The target was the Tex-like protein N-terminal domain-containing protein from the Terrabacteria group.

Target sequence: MEDKIAQAIAAETGINLKQIINTISLLDADNTIPFIARYRKEVTGGLDEVQIRQIQELLTTYRNLEKRKEDVIRIIEEQGKLTPELKEQILSAATITKVEDLYLPYRPKRKTRASVAREKGLEPLAEFIHQGVGDLESELEKYLNEHVPSAKEALQGALDILA

Starting minibinder sequence: ESLLEKLKKAKNEEEFREVLELLKNIEPDEFPSFPELLEFYQESPQFKELKKENPELSEEFKKVFKKLQKKFVEYEEEKERRNQ

Co-folded model of the target and the binder:
């Protein structure tokens, strides 16, 4: 993985692969860019601050991309939905945006207020309100329980379904 | 006893915090040895272990050593201007 990142940086910058690998090691050892440029020249093969900063920026970008790929693959695999084709599409993605687009169908659905209200059994109340016939106060009392403790909450839930 | 020797000897939290304060207040006569201080910090097993056991203190050392690298570069550049 880190070898692929170093190769991608080399391809994008034209800097020698060995110089990039050595520079990454120095950055990971908490050396600052000005210090590397002046006091680690023999290790980098003479890279200047601009080249070292370019390496650092690309390193961060590629590491974040690969981390997200790993996370997305793990999540989809845990759902039992990871195919070899989808895995290859994710691994070959060049941008975080592409990874997120591939992941979109597999994101956990957010619970909406309407879906929560339906789980509480408030759909028939929402239909009652939509019809607009009958005594609302009496109807609201039918839906009270430990999960819907007041008429106010029953009404709000039914309204969430109708929205 | 040199700052480098104190750094090499540090093994418990109290000793690490003592060295950290000395690094924060590094004296000018210690600057010629700063590259050796940095190299020891970067390679030493006790600082790798500190990162695991006390991440907060390890982060303080990282911040101090990064600041000292900047000061050392400025010090060496000024010294070179005076010699030219």

All structures were predictions, and computation rather than experiment decided whether an edit strengthened binding, weakened it or left it unchanged.

Step 1 made the edit Q69T in helix 5 of the binder. Q69 had hydrogen-bonded to the backbone of target D30 and T32 and to the T32 side chain, while resting against target N31, T32 and F35. The variant ranked far worse than the starting design, which remained the parent (the best design so far). No reliable complex was predicted. Threonine is polar but short and branched near the backbone, so it probably could not reach the target loop that the glutamine amide had held.

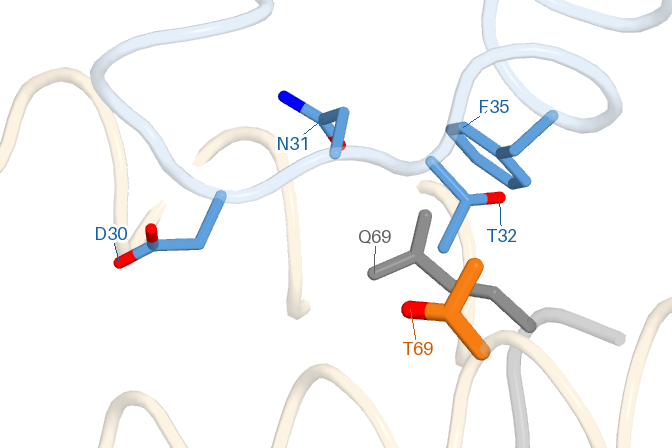
Q69T is shown beside target D30, N31, T32 and F35, with the old side chain in gray, the new one in orange and the target residues in blue. The close-ups each come from a single predicted structure, whose polar contacts are dashed; a bond that most other predictions lack is treated as absent in the text.

Step 2 combined F34H in helix 3 with K62N in helix 5. Binder F34 had lain against target F35, and K62 had both leaned on target D30 and formed a salt bridge with it. The pair ranked worse and was dropped, and its placement on the target was uncertain. Histidine is a more polar partner for a phenyl ring, and asparagine lacks the length and charge of lysine. Either edit could have been responsible.

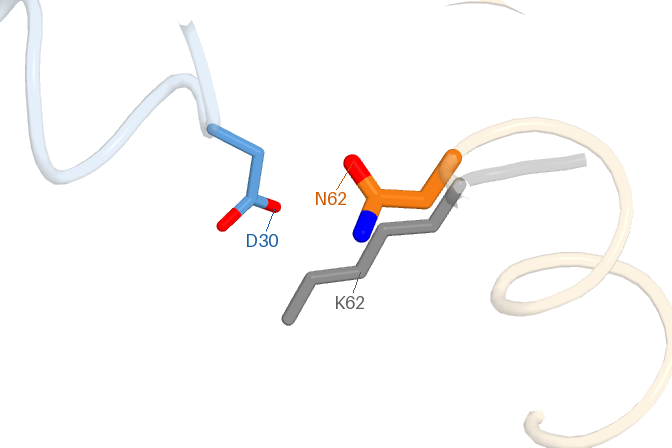
K62N is shown with target D30.

Step 3 returned to binder position 69 with Q69W, replacing the glutamine that contacted target D30, N31, T32 and F35. This variant ranked far worse than the parent, and the prediction gave no dependable binding mode. Tryptophan has ample reach, but its rigid ring was probably hard to accommodate and could not both donate and accept hydrogen bonds as an amide does.

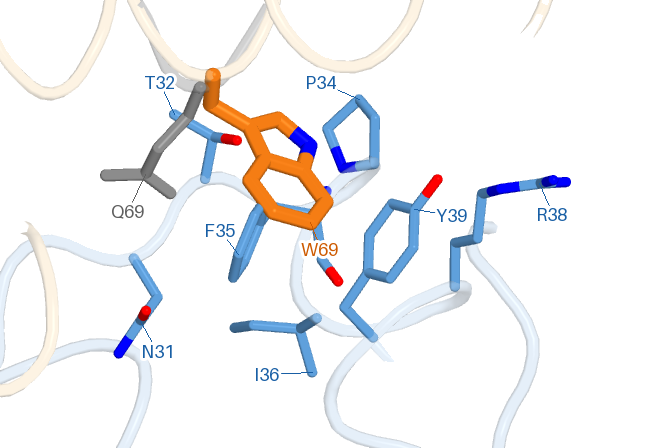
Q69W, laid onto the parent's pose, is shown with target N31, T32, P34, F35, I36, R38 and Y39.

In step 4, the edit was Q42S in helix 3. Binder Q42 had formed hydrogen bonds with the backbone of target A29 and with N31. With serine there, the design ranked far worse and could not be docked with confidence. A hydroxyl on so short a side chain was unlikely to span the distance to both partners, which suggested that polarity alone was insufficient.

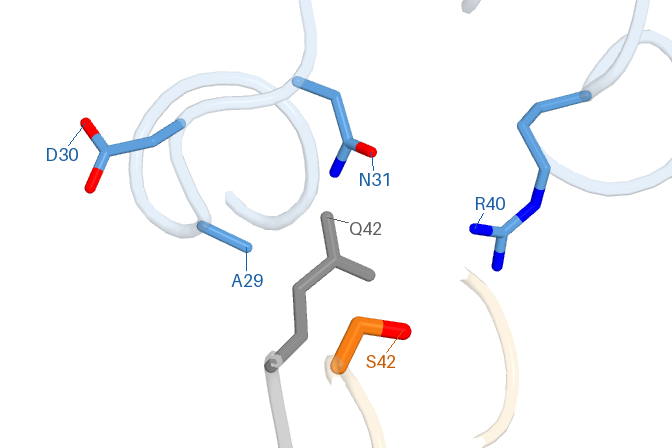
Q42S is shown with target A29, D30, N31 and R40.

Step 5 tested Y41R at the neighboring position in helix 3, where the tyrosine had only grazed target D30. The variant ranked worse and was not kept. Arginine might have been expected to pair with the aspartate, but no trustworthy pose emerged, and the slight original contact did not explain the loss.

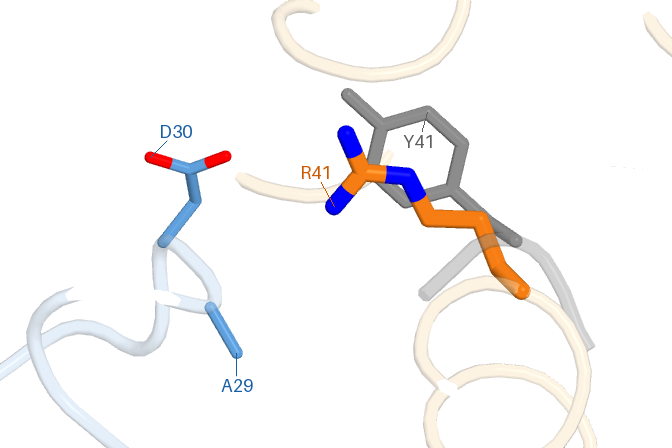
Y41R is shown with target A29 and D30.

Step 6 introduced F65I in helix 5, at a residue that had made no consistent contact with the target. The design ranked better and became the parent. I65 itself only brushed target D30, but other binder residues changed their contacts: Y41 now rested on D30 and Q42 on target A29, while K62 lost its salt bridge and still lay against D30. The smaller hydrophobic side chain may have let helix 3 settle closer to this part of the target, making the benefit largely indirect.

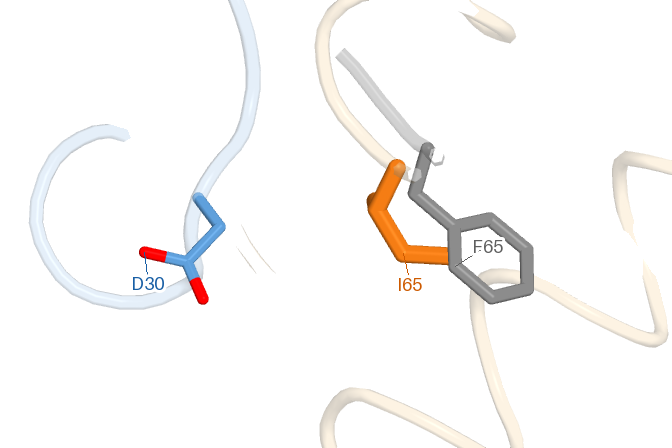
F65I is shown with target D30.

Step 7 made the edit K62H, replacing the binder lysine that still lay along target D30. The result ranked far worse than the parent, with no well-defined complex. Although the salt bridge was already absent, the lysine evidently mattered. Its flexible chain and positive charge may have suited the acidic surroundings better than a shorter, mostly neutral ring.

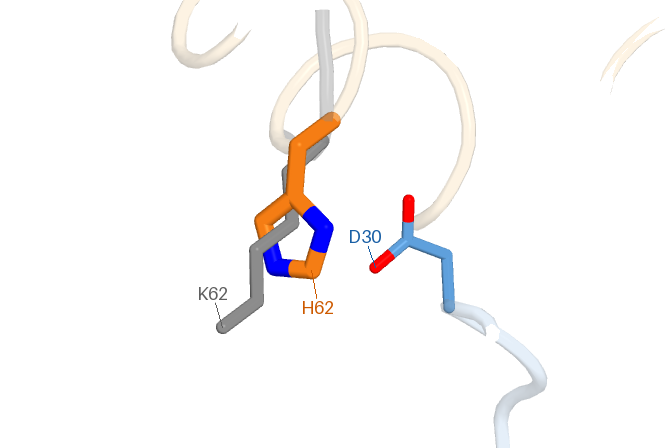
K62H is shown with target D30.

Step 8 tried Q42L. In the parent, binder Q42 touched target A29 and hydrogen-bonded to its backbone and to N31. Leucine ranked far worse, and the binder's position could not be predicted reliably. This side chain offered similar bulk but no polar group. Together with Q42S, the result suggested that the site needed both reach and hydrogen bonding.

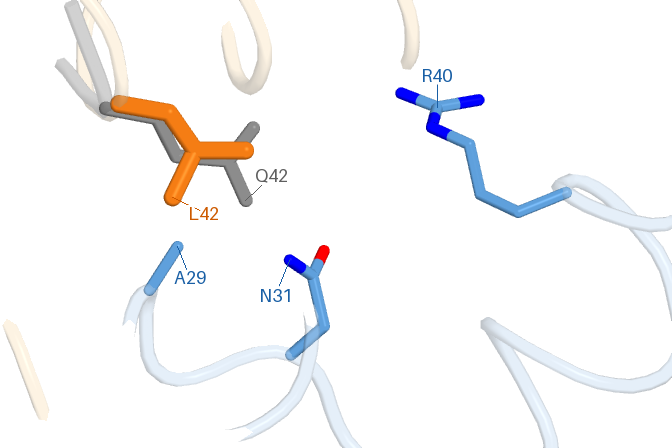
Q42L is shown with target A29, N31 and R40.

Step 9 paired P35F in helix 3 with K66H in helix 5. Binder P35 had had no persistent target contact, whereas K66 had rested on target D30 and T32. The double variant ranked better, and both edits were carried forward. The binder's new F35 lay against target F35 and Y39, and H66 kept the lysine's contacts while adding a hydrogen bond to the D30 backbone.

Nearby, binder F34 and V73 made firmer contact with target F35, and F72 lost its packing there. Q69 gained a hydrogen bond to target N31 but gave up its bond to the D30 backbone and its packing on T32. Better coverage of the target's aromatic rings and the histidine's backbone bond were both plausible causes of the gain, but neither edit was tested alone.

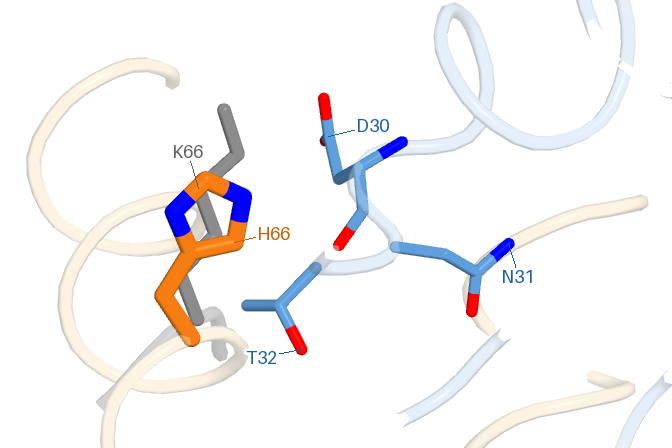
K66H is shown with target D30, N31 and T32.

Step 10 repeated Y41R on the new parent, in which binder Y41 both rested on target D30 and hydrogen-bonded to it. This time the edit ranked far worse, so the tyrosine stayed. R41 formed a salt bridge with D30 and a hydrogen bond to the backbone of target A29, but binder Q42 lost its bonds to A29 and N31. The arginine appeared to compete with its neighbor, and the new charge pair did not make up for what was displaced. Similar interference might have contributed in step 5.

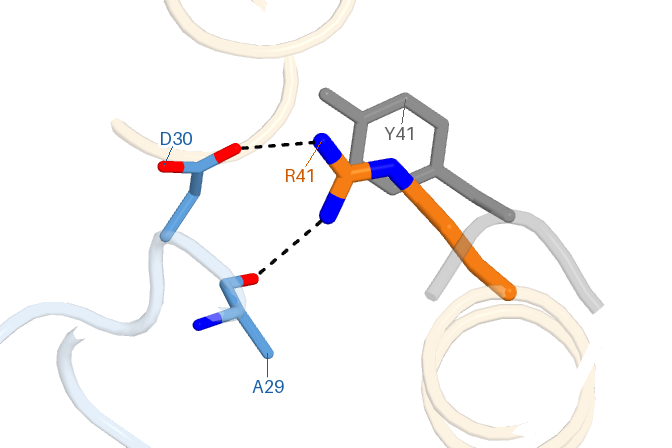
Y41R is shown with target A29 and D30.

Step 11 combined L38D in helix 3 with K62F in helix 5. Binder L38 had sat against target F35, and K62 against target D30. The combination ranked far worse and yielded no credible pose. It put a carboxylate beside a hydrophobic ring and removed a positive charge from beside an aspartate. Both were plausible mismatches, and their effects could not be separated.

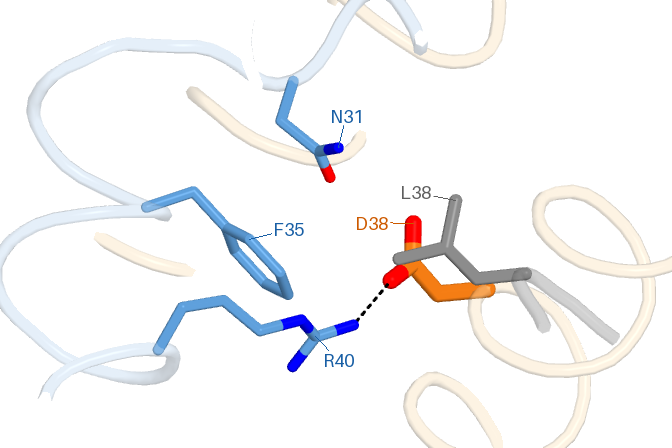
L38D is shown with target N31, F35 and R40.

Step 12 made the edit E76A in helix 5, where the glutamate had only marginal contact with target R38 and Y39. The variant ranked about the same as the parent, which was retained. Alanine touched the same residues just as lightly. The glutamate's charge therefore seemed to contribute little, despite the arginine nearby.

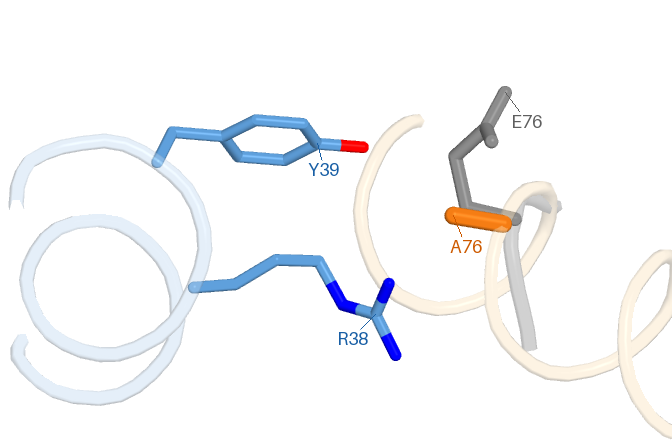
E76A is shown with target R38 and Y39.

Step 13 introduced V73M, one turn back along helix 5. Binder V73 had contacted only target F35. With methionine, the design ranked better and replaced the parent. M73 extended across target P34, F35, R38 and Y39, and binder F72 regained its contact with target F35. The long, flexible, nonpolar side chain probably followed the surface of this target helix and covered ground that valine could not reach.

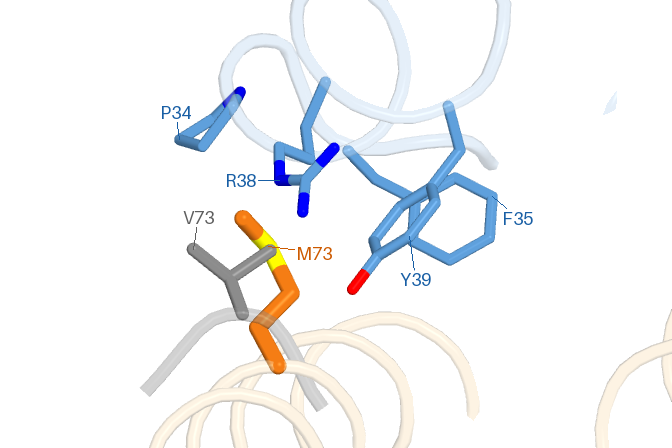
V73M is shown with target P34, F35, R38 and Y39.

Step 14 tested Q69L. Binder Q69 now hydrogen-bonded to target N31 and to both the side chain and backbone of T32, while lying against N31 and F35. The variant ranked far worse, and no convincing complex was obtained. Leucine could have supplied hydrophobic contact but none of the hydrogen bonds. With threonine, tryptophan and leucine all disfavored, the position appeared to require the particular length, shape and polarity of glutamine.

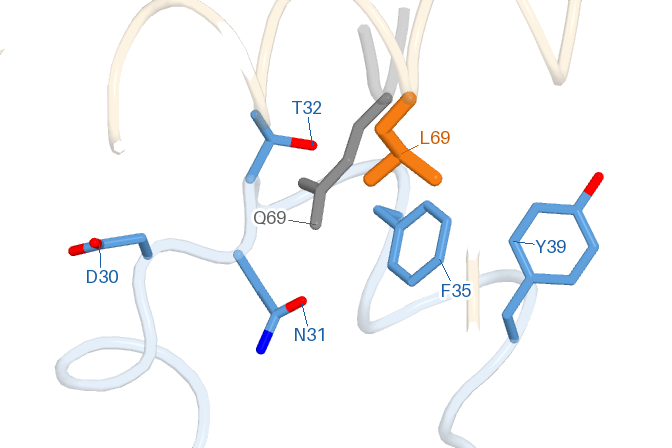
Q69L, laid onto the parent's pose, is shown with target D30, N31, T32, F35 and Y39.

Step 15 combined F72W and E80D, both in helix 5. Binder F72 had rested on target F35 and Y39, and E80 had formed a salt bridge with target R38. The pair ranked worse and was discarded. W72 made only glancing contact with the two rings, and D80 only skimmed R38, although binder K51 gained a salt bridge with target D30. The larger ring may have fitted poorly, or the shorter acid may have fallen short of the arginine, and the step did not distinguish between these causes.

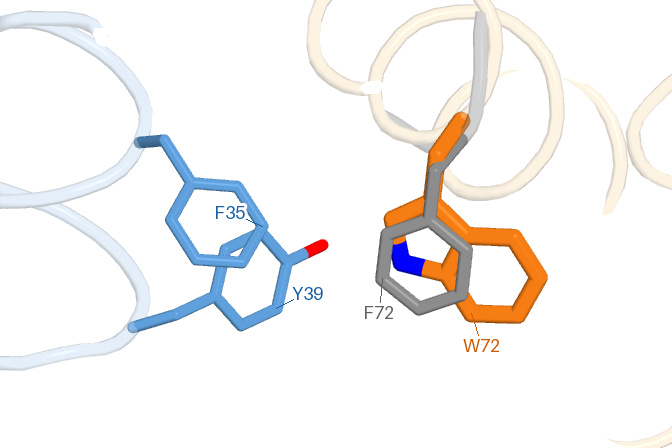
F72W is shown with target F35 and Y39.

The best design overall was the parent established in step 13, carrying P35F, F65I, K66H and V73M. It ranked far better than the starting design, and its interface was predicted with confidence.

Final minibinder sequence: ESLLEKLKKAKNEEEFREVLELLKNIEPDEFPSFFELLEFYQESPQFKELKKENPELSEEFKKVIHKLQKKFMEYEEEKERRNQ

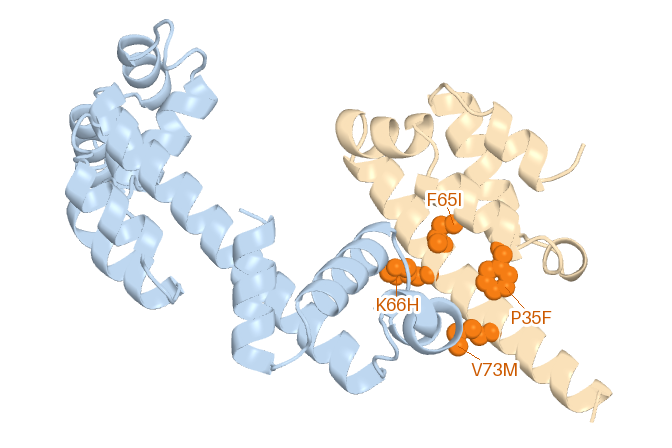
The whole final complex is shown with the target in pale blue, the binder in pale orange and the side chains that differ from the start as orange spheres.

Overall, the predictions favored a binder whose helices 3 and 5 matched two adjoining surfaces of the target. The polar stretch from target A29 to T32 called for well-placed hydrogen bonds, above all from binder Q42 and Q69, where no tested replacement was tolerated. Around target D30, the preferred arrangement was tyrosine at binder position 41, lysine at 62 and the smaller hydrophobic isoleucine at 65, with histidine at 66 supported only as part of a pair.

The target helix bearing P34, F35, R38 and Y39 favored hydrophobic cover from binder F34, F35, L38, F72 and M73, of which only the methionine was tested in isolation. At the edge, binder E80 paired with target R38, while position 76 accepted alanine. The predictions argued against shortening the key glutamines or making them hydrophobic, replacing K62, and adding a salt bridge at the cost of existing hydrogen bonds. More tentatively, since the evidence came from paired edits, they disfavored polar residues against target F35, a larger ring at binder position 72 and a shorter acid at 80.